# Changing a minibinder on a V-type ATP synthase subunit

The surface this binder covers is mostly helical, with nonpolar side chains bordered by charged residues and loops. It belongs to a putative V-type ATP synthase subunit a from Legionellaceae, and the sequence shown may be a single domain. The binder has 75 residues and three helices.

Target: MMPQYYTVVCSLPRMNASFKIQKTPISRLQLEKRLMLLPIEKHTVAVTLESLVWTSWFMPHQPVADLKDRFQHMMETQSIFLQEILTWFFDLRGVFAALRMRNEKKDPPNDPREYWITQWSYKLIRHWNEPDFGLRSRYPWLPKIAQDIARKDTVAVEEFLLSYIWKYLSTIETGHNFDFEAIIIYLLRWNIIHYWSQFDKENALNCLDELSNLLLNKQSLKEIILNDKGSVS

Starting binder: MEELERLVKELLELIKDYTPEQKEFVVDAALTGDYGPDPLTQTPAFIRAVELFREVLRLIKELRREARREEDERQ

Modelled complex:
């Protein structure tokens, strides 16, 4: 156990057992200060991993083509632990991308390597018209989530996705207490909680404004709850 | 719903005299967890307002999810 990892782990507040809470255990700025205690090479790995598996996916303006070189470099240079996380996340992302493309009535891509970084590329294309892409044994939930996407039940899809990732992190954390792997798991759990609890700034300001106007406009809380306009802008 | 109404009433009483900028401080602290350097943001009343607003946002998000599930089940 390296002293730097022990110090960082001990400086991080205890992670909640459930991601369904109102706030992260530590602010982003304070989390970044803790990560700065890592050796520079490990800090770079943590930030790169977070960028590849989380930020690039949940901020969907980053095309897969821009990720290939960094993904490959990490797969060639990093531990089996990190390689498994990268593979797991990019496989999941590829399956969700295929689900969305099919729901939009798009044809399967001619060259899946331009669209996906996943071992399932050929299977997704070959089984494009099957509800589960032939992956029922690996992802038994695929038919249900495909229905949720078709119904535009974004809440159900989001809740499932975050729960699925949270459960995966729980599976791989066994035996990791005061090491780099524990810090990586903490970072990814932090992002799940942040995503679950997050309003963006514009939506939160609109919400506060609507609440402030309840007395003036005689608008009910039910109307504010059902009027989700802030989330679309 | 009754708990949400109670929290909203308390929140609005705490921030009733805040300027738009000060309400923005509440939103920023609620979303980021960092209160910034302004003397207002260090007061117990402000800290309480931030905590209330976080809970209000959480409850609104939960109620929106519940409402969407109920609508989908009726179809």
């Amino acid at each position: 156990m390296m002293p730097q990892y022990y110090t960082v782990v001990c400086s991080l507040p205890r992670m909640n057992a459930s991601f369904k809470i109102q706030k992260t255990p530590i602010s982003r700025l304070q989390l970044e200060k803790r990560l700065m205690l890592l050796p520079i090479e490990k800090h770079t790995v943590a930030v790169t991993l977070e960028s590849l598996v989380w930020t690039s996916w949940f901020m969907p303006h980053q095309p897969v083509a821009d990720l290939k070189d960094r993904f490959q470099h990490m797969m060639e240079t990093q531990s089996i632990f990190l390689q498994e996380i990268l593979t797991w996340f990019f496989d999941l992302r590829g399956v969700f991308a295929a689900l969305r493309m099919r729901n939009e009535k798009k044809d399967p891509p001619n060259d899946p390597r331009e669209y996906w970084i996943t071992q399932w590329s050929y299977k997704l294309i070959r089984h494009w018209n099957e509800p589960d892409f032939g992956l029922r044994s690996r992802y038994p939930w695929l038919p249900k989530i495909a229905q949720d996407i078709a119904r535009k039940d974004t809440v159900a899809v989001e809740e499932f996705l975050l729960s699925y990732i949270w459960k995966y992190l729980s599976t791989i954390e066994t035996g990791h207490n005061f090491d780099f792997e524990a810090i990586i798991i903490y970072l990814l759990r932090w992002n799940i909680i942040h995503y679950w609890s997050q309003f963006d700034k514009e939506n939160a300001l609109n919400c506060l404004d609507e609440l402030s106007n309840l007395l003036l406009n005689k608008q009910s809380l039910k109307e504010i709850i059902l009027n989700d306009k802030g989330s679309v802008s | 719903m009754e708990e949400l109404e109670r929290l909203v009433k308390e929140l609005l009483e705490l921030i009733k005299d805040y300027t738009p900028e000060q309400k923005e401080f509440v939103v920023d602290a609620a979303l980021t967890g960092d209160y910034g350097p302004d003397p207002l943001t260090q007061t117990p009343a402000f800290i309480r307002a931030v905590e209330l607003f976080r809970e209000v946002l959480r409850l609104i998000k939960e109620l929106r999810r519940e409402a969407r599930r109920e609508e989908d089940e009726r179809q």

All structures and outcomes here come from computation, and no affinity has been measured. Each candidate changes the binder and is compared with the parent sequence, meaning the best design so far.

## The helical face and its borders

Problem: Evaluate how changing Leu12 to Val, in the first helix, affects predicted binding.

Solution: The candidate probably matches the parent sequence, which is retained. Leu12 rests against target Leu211 and Ser212, whereas the shorter valine only grazes them. The binder shifts and loses Lys61's hydrogen bonds to the target backbone. Leucine's extra reach appears dispensable.

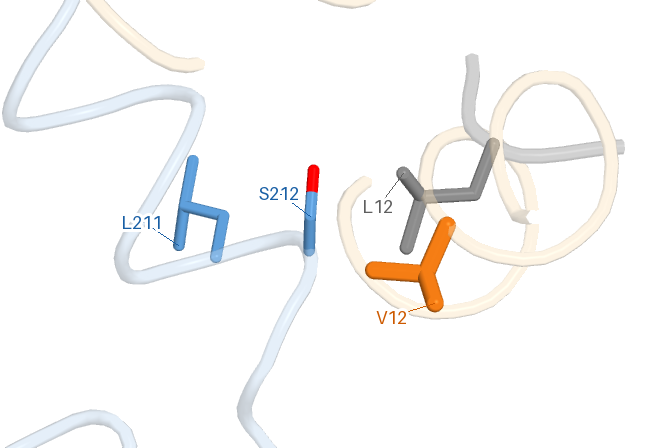
Leu12 to Val beside target Leu211 and Ser212, with the old side chain gray, the new one orange and the target's residues blue. In every panel, a dashed line is a polar contact in that particular model; only those that persist from model to model count as bonds in the text.

Problem: Does combining Glu5 to Arg, Asp28 to Pro, Leu31 to Arg and Asp72 to Asn weaken or strengthen the predicted association?

Solution: It is predicted to weaken it, and no reliable bound structure emerges. In the parent sequence, Asp28 forms a salt bridge with target Lys201, and Leu31 lies against that lysine, Phe199 and Ala204. Proline removes the negative charge and may distort the second helix, while Arg31 could repel the lysine. The changes at 5 and 72 may also contribute.

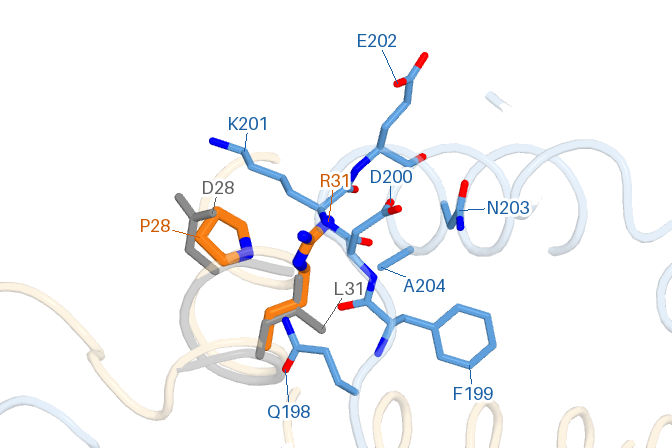
Leu31 to Arg and Asp28 to Pro, laid onto the parent's pose near target Phe199, Lys201 and Ala204.

Problem: True or false: with Lys61 to Pro, in the third helix, the binder is predicted to hold the target less tightly.

Solution: False; it is predicted to bind more tightly and becomes the parent sequence. Lys61 hydrogen-bonds to the backbone of target Tyr195 and Trp196, while proline makes no lasting contact. The binder shifts, bringing Val8 onto target Leu221 and Leu57 onto target Ala204 but loosening contacts elsewhere. Proline may reshape the helix favorably, though the contacts alone do not explain the gain.

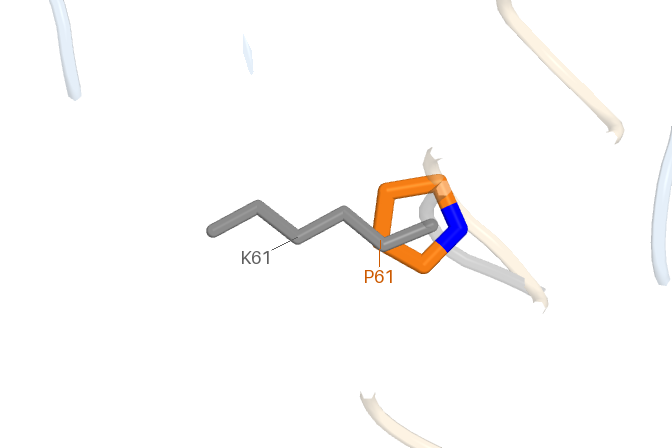
Lys61 to Pro, with the old binder laid onto the new pose and no target residue near enough to draw.

Problem: True or false: together, Leu4 to Glu, Leu12 to Glu, Val27 to Ile and Glu71 to Arg alter predicted binding very little.

Solution: False; predicted binding deteriorates sharply, and the binder cannot be placed reliably. Leu4 normally covers target Leu221 and Ile225, and Leu12 meets target Leu211. Burying glutamates against these nonpolar groups is probably costly. Ile27 also adds bulk at a close contact, so no single change can be blamed.

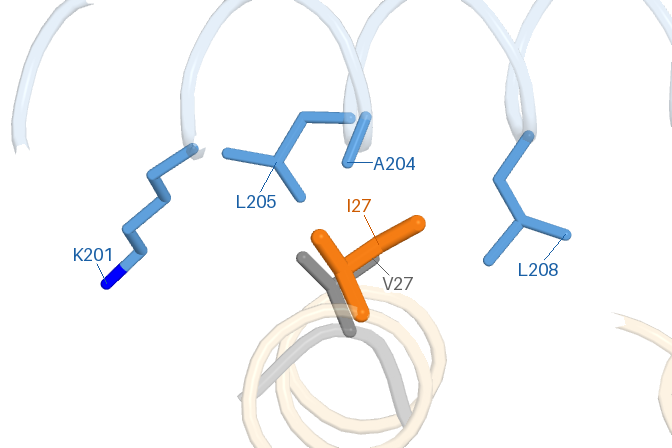
Val27 to Ile, laid onto the parent's pose beside target Lys201, Ala204, Leu205 and Leu208.

Problem: Is Val27 to Phe, in the second helix, predicted to be a gain-of-affinity change?

Solution: No, it greatly reduces predicted affinity and leaves no dependable pose. Val27 nestles among target Ala204, Leu205 and Leu208. Phenylalanine is also nonpolar, so the likely difficulty is size: its ring may hold the helices apart.

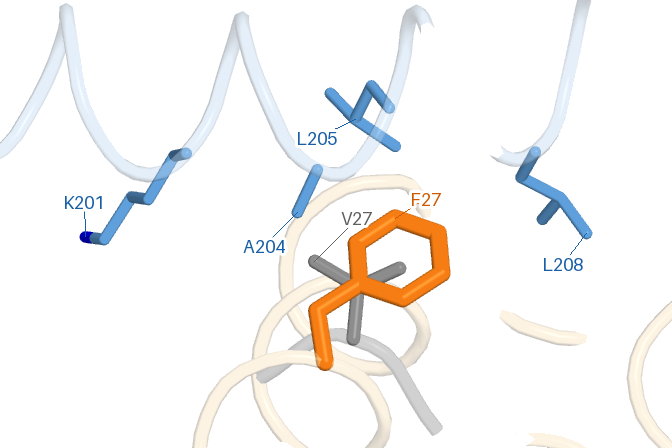
Val27 to Phe beside target Lys201, Ala204, Leu205 and Leu208.

## Around target Asp200 and Ile225

Problem: Does the candidate with Leu57 to Arg and Ala67 to Leu show enhanced predicted affinity?

Solution: Yes, predicted affinity is enhanced, and both changes carry forward. Leu57 touches target Ala204 and Cys207. Arginine keeps the Ala204 contact, and its polar tip adds a salt bridge to target Asp200 and a hydrogen bond to Asn203. Farther along the third helix, Ala67 hardly reaches target Leu226, whereas leucine lies against it, Lys222 and Ile225. The pose shifts, and either change could contribute to the gain.

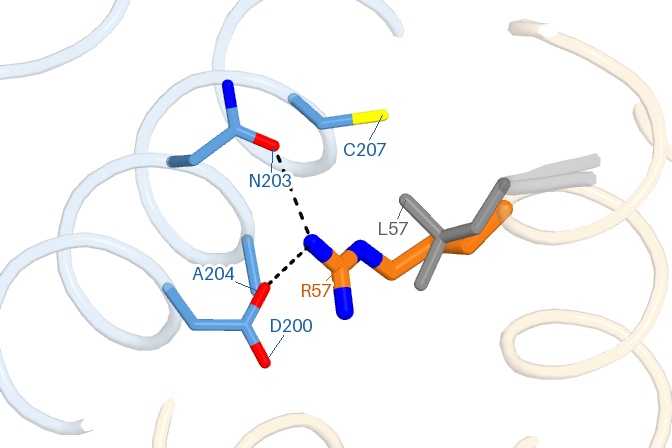
Leu57 to Arg among target Asp200, Asn203, Ala204 and Cys207.

Problem: Evaluate the predicted effect of Leu4 to Ala, Val27 to Ala, Leu31 to Pro and Leu63 to Thr together.

Solution: This candidate probably underperforms the parent sequence by a wide margin, and it has no trustworthy pose. Leu4 and Leu63 normally meet target Ile225, while Val27 and Leu31 meet target Ala204. Smaller side chains plausibly strip packing from both areas, and proline may disturb the second helix.

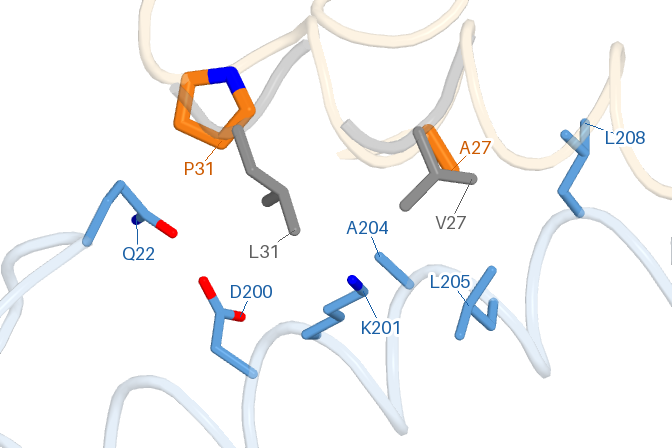
Val27 to Ala and Leu31 to Pro, laid onto the parent's pose near target Gln22, Lys201, Ala204 and Leu208.

Problem: Do Leu4 to Phe, Leu31 to Val, Leu63 to Ile and Arg64 to Gln jointly weaken or strengthen the modelled association?

Solution: They weaken it in the model. Phe4 and Ile63 keep their predecessors' partners, but Val31 only brushes the patch around target Lys201 that leucine covers. Gln64 preserves the hydrogen bond to target Ile225's backbone but, being neutral, loses the salt bridge to target Asp228. Binder Glu24 also loses its bridge to target Lys201. These losses may add up.

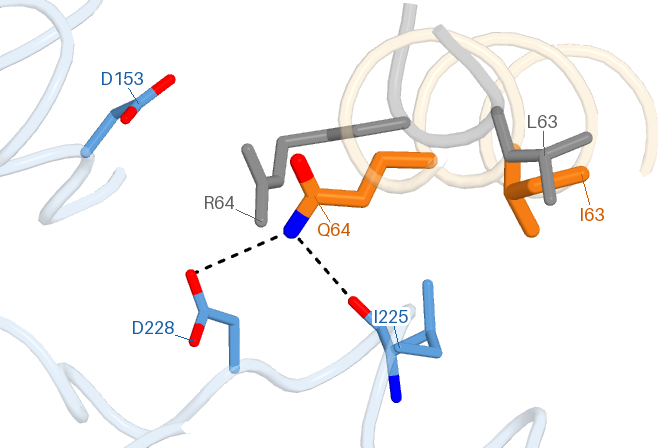
Arg64 to Gln and Leu63 to Ile near target Asp153, Ile225 and Asp228.

## Along the third helix

Problem: True or false: Arg57 to Ser is predicted to make the binder hold less tightly.

Solution: True, predicted binding is weaker. Serine is too short to reach target Asp200, Asn203 or Ala204, and some packing by binder Val27 and Leu31 also disappears. This lone change supports the inference that arginine's length and charge matter here.

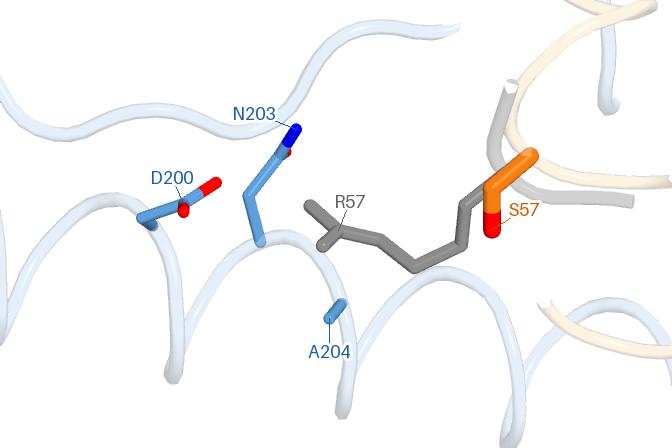
Arg57 to Ser near target Asp200, Asn203 and Ala204.

Problem: True or false: Leu63 to Tyr alters predicted binding very little.

Solution: True, so the parent sequence keeps leucine. Both side chains lean on target Ile225, and the ring finds no new partner. There seems to be room for bulk here, but little reward for it.

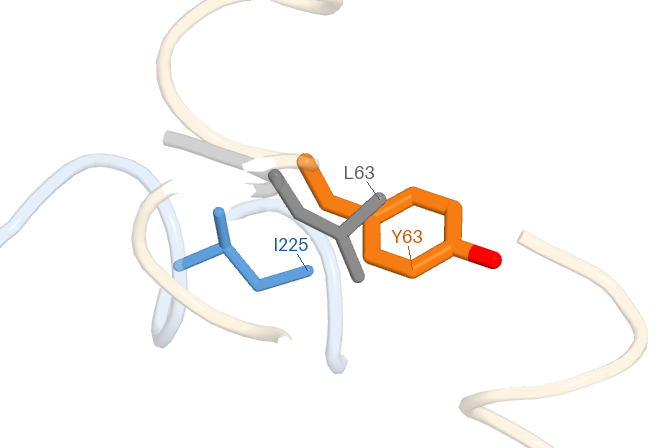
Leu63 to Tyr beside target Ile225.

Problem: Is Phe53 to Asp expected to bring a gain in affinity?

Solution: No, it reduces predicted affinity. The ring covers target Ala204, Cys207 and Leu208, while aspartate scarcely reaches Leu208. Binder Arg57 also loses its bridge to target Asp200. A short, charged side chain probably suits this nonpolar patch poorly.

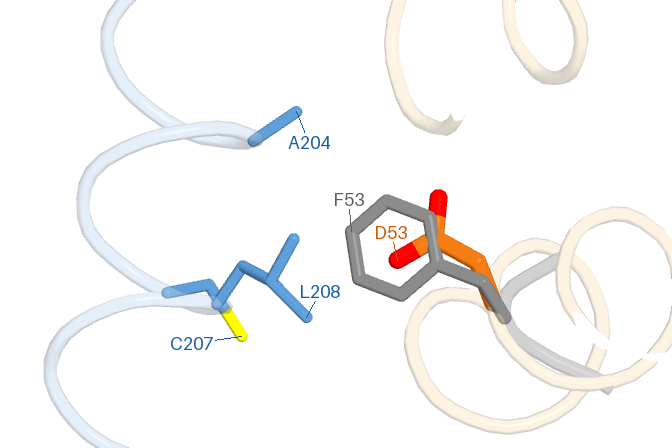
Phe53 to Asp beside target Ala204, Cys207 and Leu208.

Problem: Does the Arg68 to Trp candidate show enhanced affinity in the prediction?

Solution: Yes, predicted affinity rises, and Trp68 carries forward. Arg68 forms a salt bridge with target Asp153 and a hydrogen bond to Leu226's backbone, but it also sits near the positive target Arg151. Tryptophan gives up those bonds while still packing against Arg151 and Asp153. A broad, neutral ring may help by keeping contact without the repulsion.

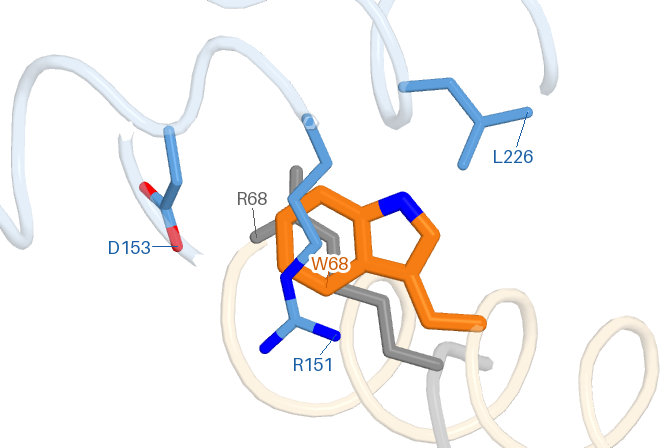
Arg68 to Trp near target Arg151, Asp153 and Leu226.

Problem: Evaluate how Leu4 to Val, Phe53 to Ala, Arg57 to Gln and Arg64 to Trp together affect predicted binding.

Solution: The candidate probably falls far below the parent sequence, with no credible pose. Ala53 lacks the ring that covers target Cys207 and Leu208, and Gln57 lacks the charge that pairs with target Asp200. Both fit the earlier losses at these positions, although Val4 and Trp64 could also disturb packing on target Ile225.

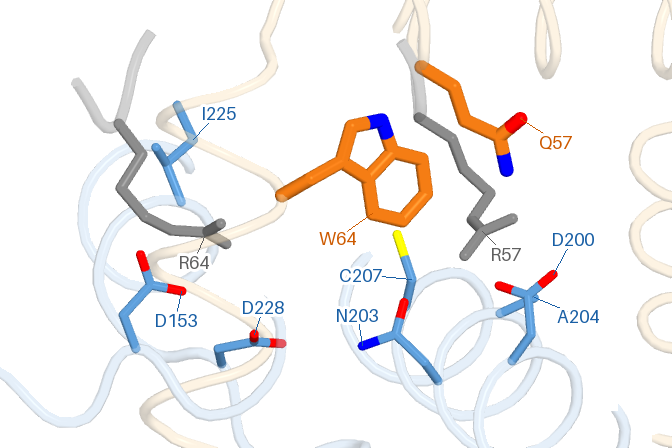
Arg64 to Trp and Arg57 to Gln, laid onto the parent's pose near target Asp153, Asp200, Asn203 and Ile225.

## The first and third helices

Problem: Does Leu11 to Ser weaken or strengthen the predicted association?

Solution: It weakens the predicted association greatly. Leu11 only skims target Leu208, and serine makes no lasting contact, which hardly explains so large a drop. Leucine may instead support the packing of the binder's own helices.

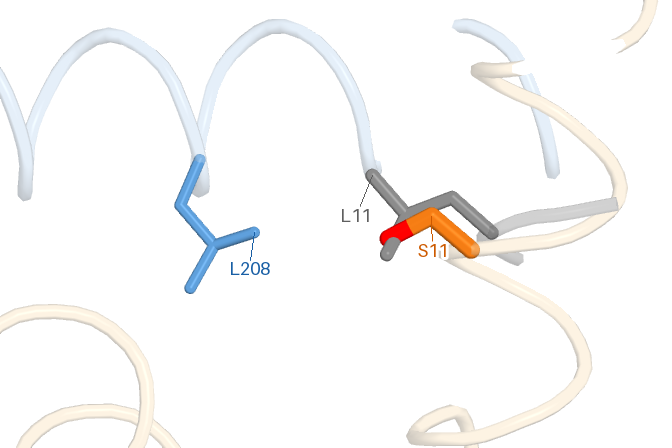
Leu11 to Ser near target Leu208.

Problem: True or false: combining Leu12 to Val, Ile15 to Val, Leu63 to Ala and Glu71 to Leu is predicted to loosen binding.

Solution: False; predicted binding is tighter, and this becomes the parent sequence. The valines ease away from target Leu211 and Leu208, Ala63 still meets target Ile225, and Leu71 lightly touches target Leu226, where glutamate has no steady partner. Binder Lys23 gains a salt bridge to target Asp209 and a hydrogen bond to Ser212. Smaller side chains may let the binder settle better, but no single change can take the credit.

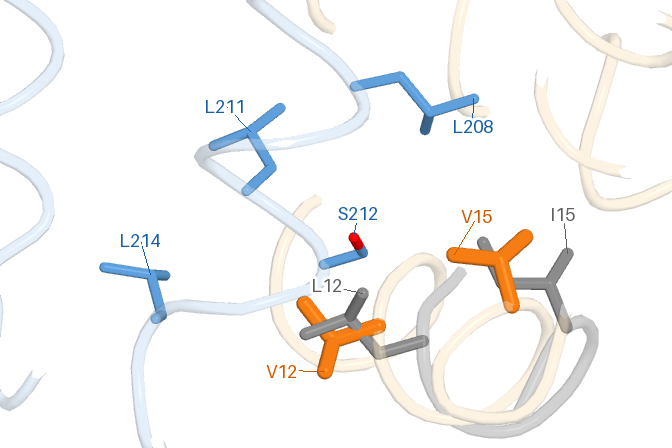
Leu12 to Val and Ile15 to Val near target Leu208, Leu211, Ser212 and Leu214.

Problem: True or false: Glu5 to Arg, Val12 to Leu, Arg57 to Leu and Pro61 to Lys together alter predicted binding very little.

Solution: False; predicted binding deteriorates greatly. Arg5 still touches target Leu221, and Leu12 packs more fully than valine. However, Leu57 exchanges the bonds to target Asp200 and Asn203 for contact with Cys207, and Lys61 barely reaches target Asp200. Undoing earlier favorable changes at 57 and 61 is a plausible cause, though neither is isolated here.

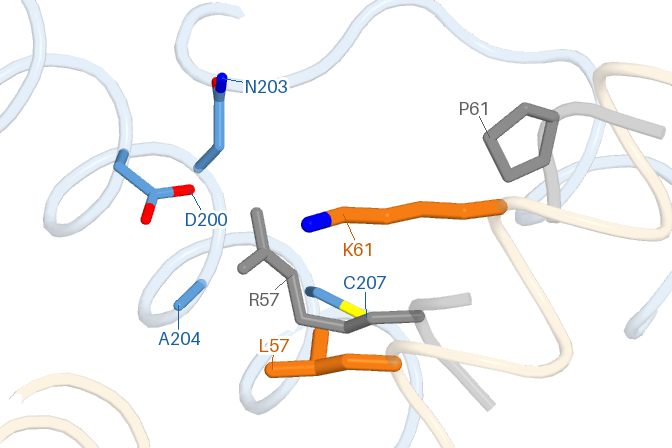
Arg57 to Leu and Pro61 to Lys near target Asp200, Asn203, Ala204 and Cys207.

## The whole interface

The best design carries Val12, Val15, Arg57, Pro61, Ala63, Leu67, Trp68 and Leu71. It is predicted to bind far better than the starting binder, with a confidently modelled interface.

Final binder: MEELERLVKELVELVKDYTPEQKEFVVDAALTGDYGPDPLTQTPAFIRAVELFREVRRLIPEARRELWRELDERQ

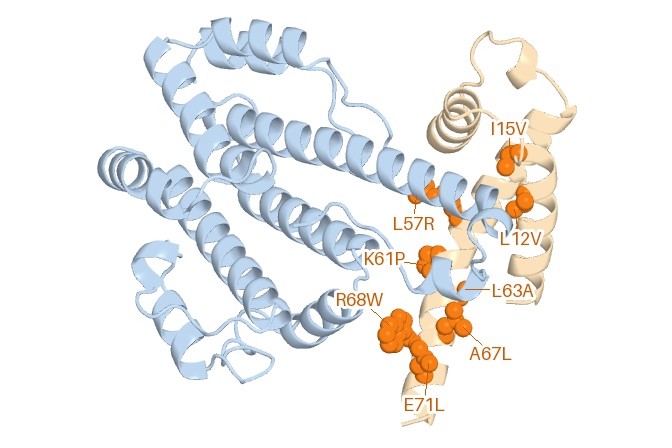
The final complex, with the target pale blue, the binder pale orange and the side chains that differ from the start as orange spheres.

The predictions favor a close nonpolar fit over target Ala204, Leu205, Cys207 and Leu208, with a compact valine at binder position 27 and a large ring at 53. Binder Leu31 extends this contact, while Leu4, Val8 and Leu67 cover the patch formed by target Leu221, Ile225 and Leu226.

At the borders, the favored design matches charges. Binder Arg57 with target Asp200 has the most direct support. Binder Glu24 and Asp28 also pair with target Lys201, binder Lys23 with target Asp209, and binder Arg64 with target Asp153. Beside target Arg151, the predictions prefer tryptophan to arginine at binder position 68.

Binder Leu11 and Pro61 are favored too, perhaps for their effects on the binder's shape, while positions 12 and 63 tolerate some variation in size. The predictions argue against a bulky ring at 27, a short acid at 53, serine at 11 or 57 and, less directly, buried charges in the first helix or proline in the second.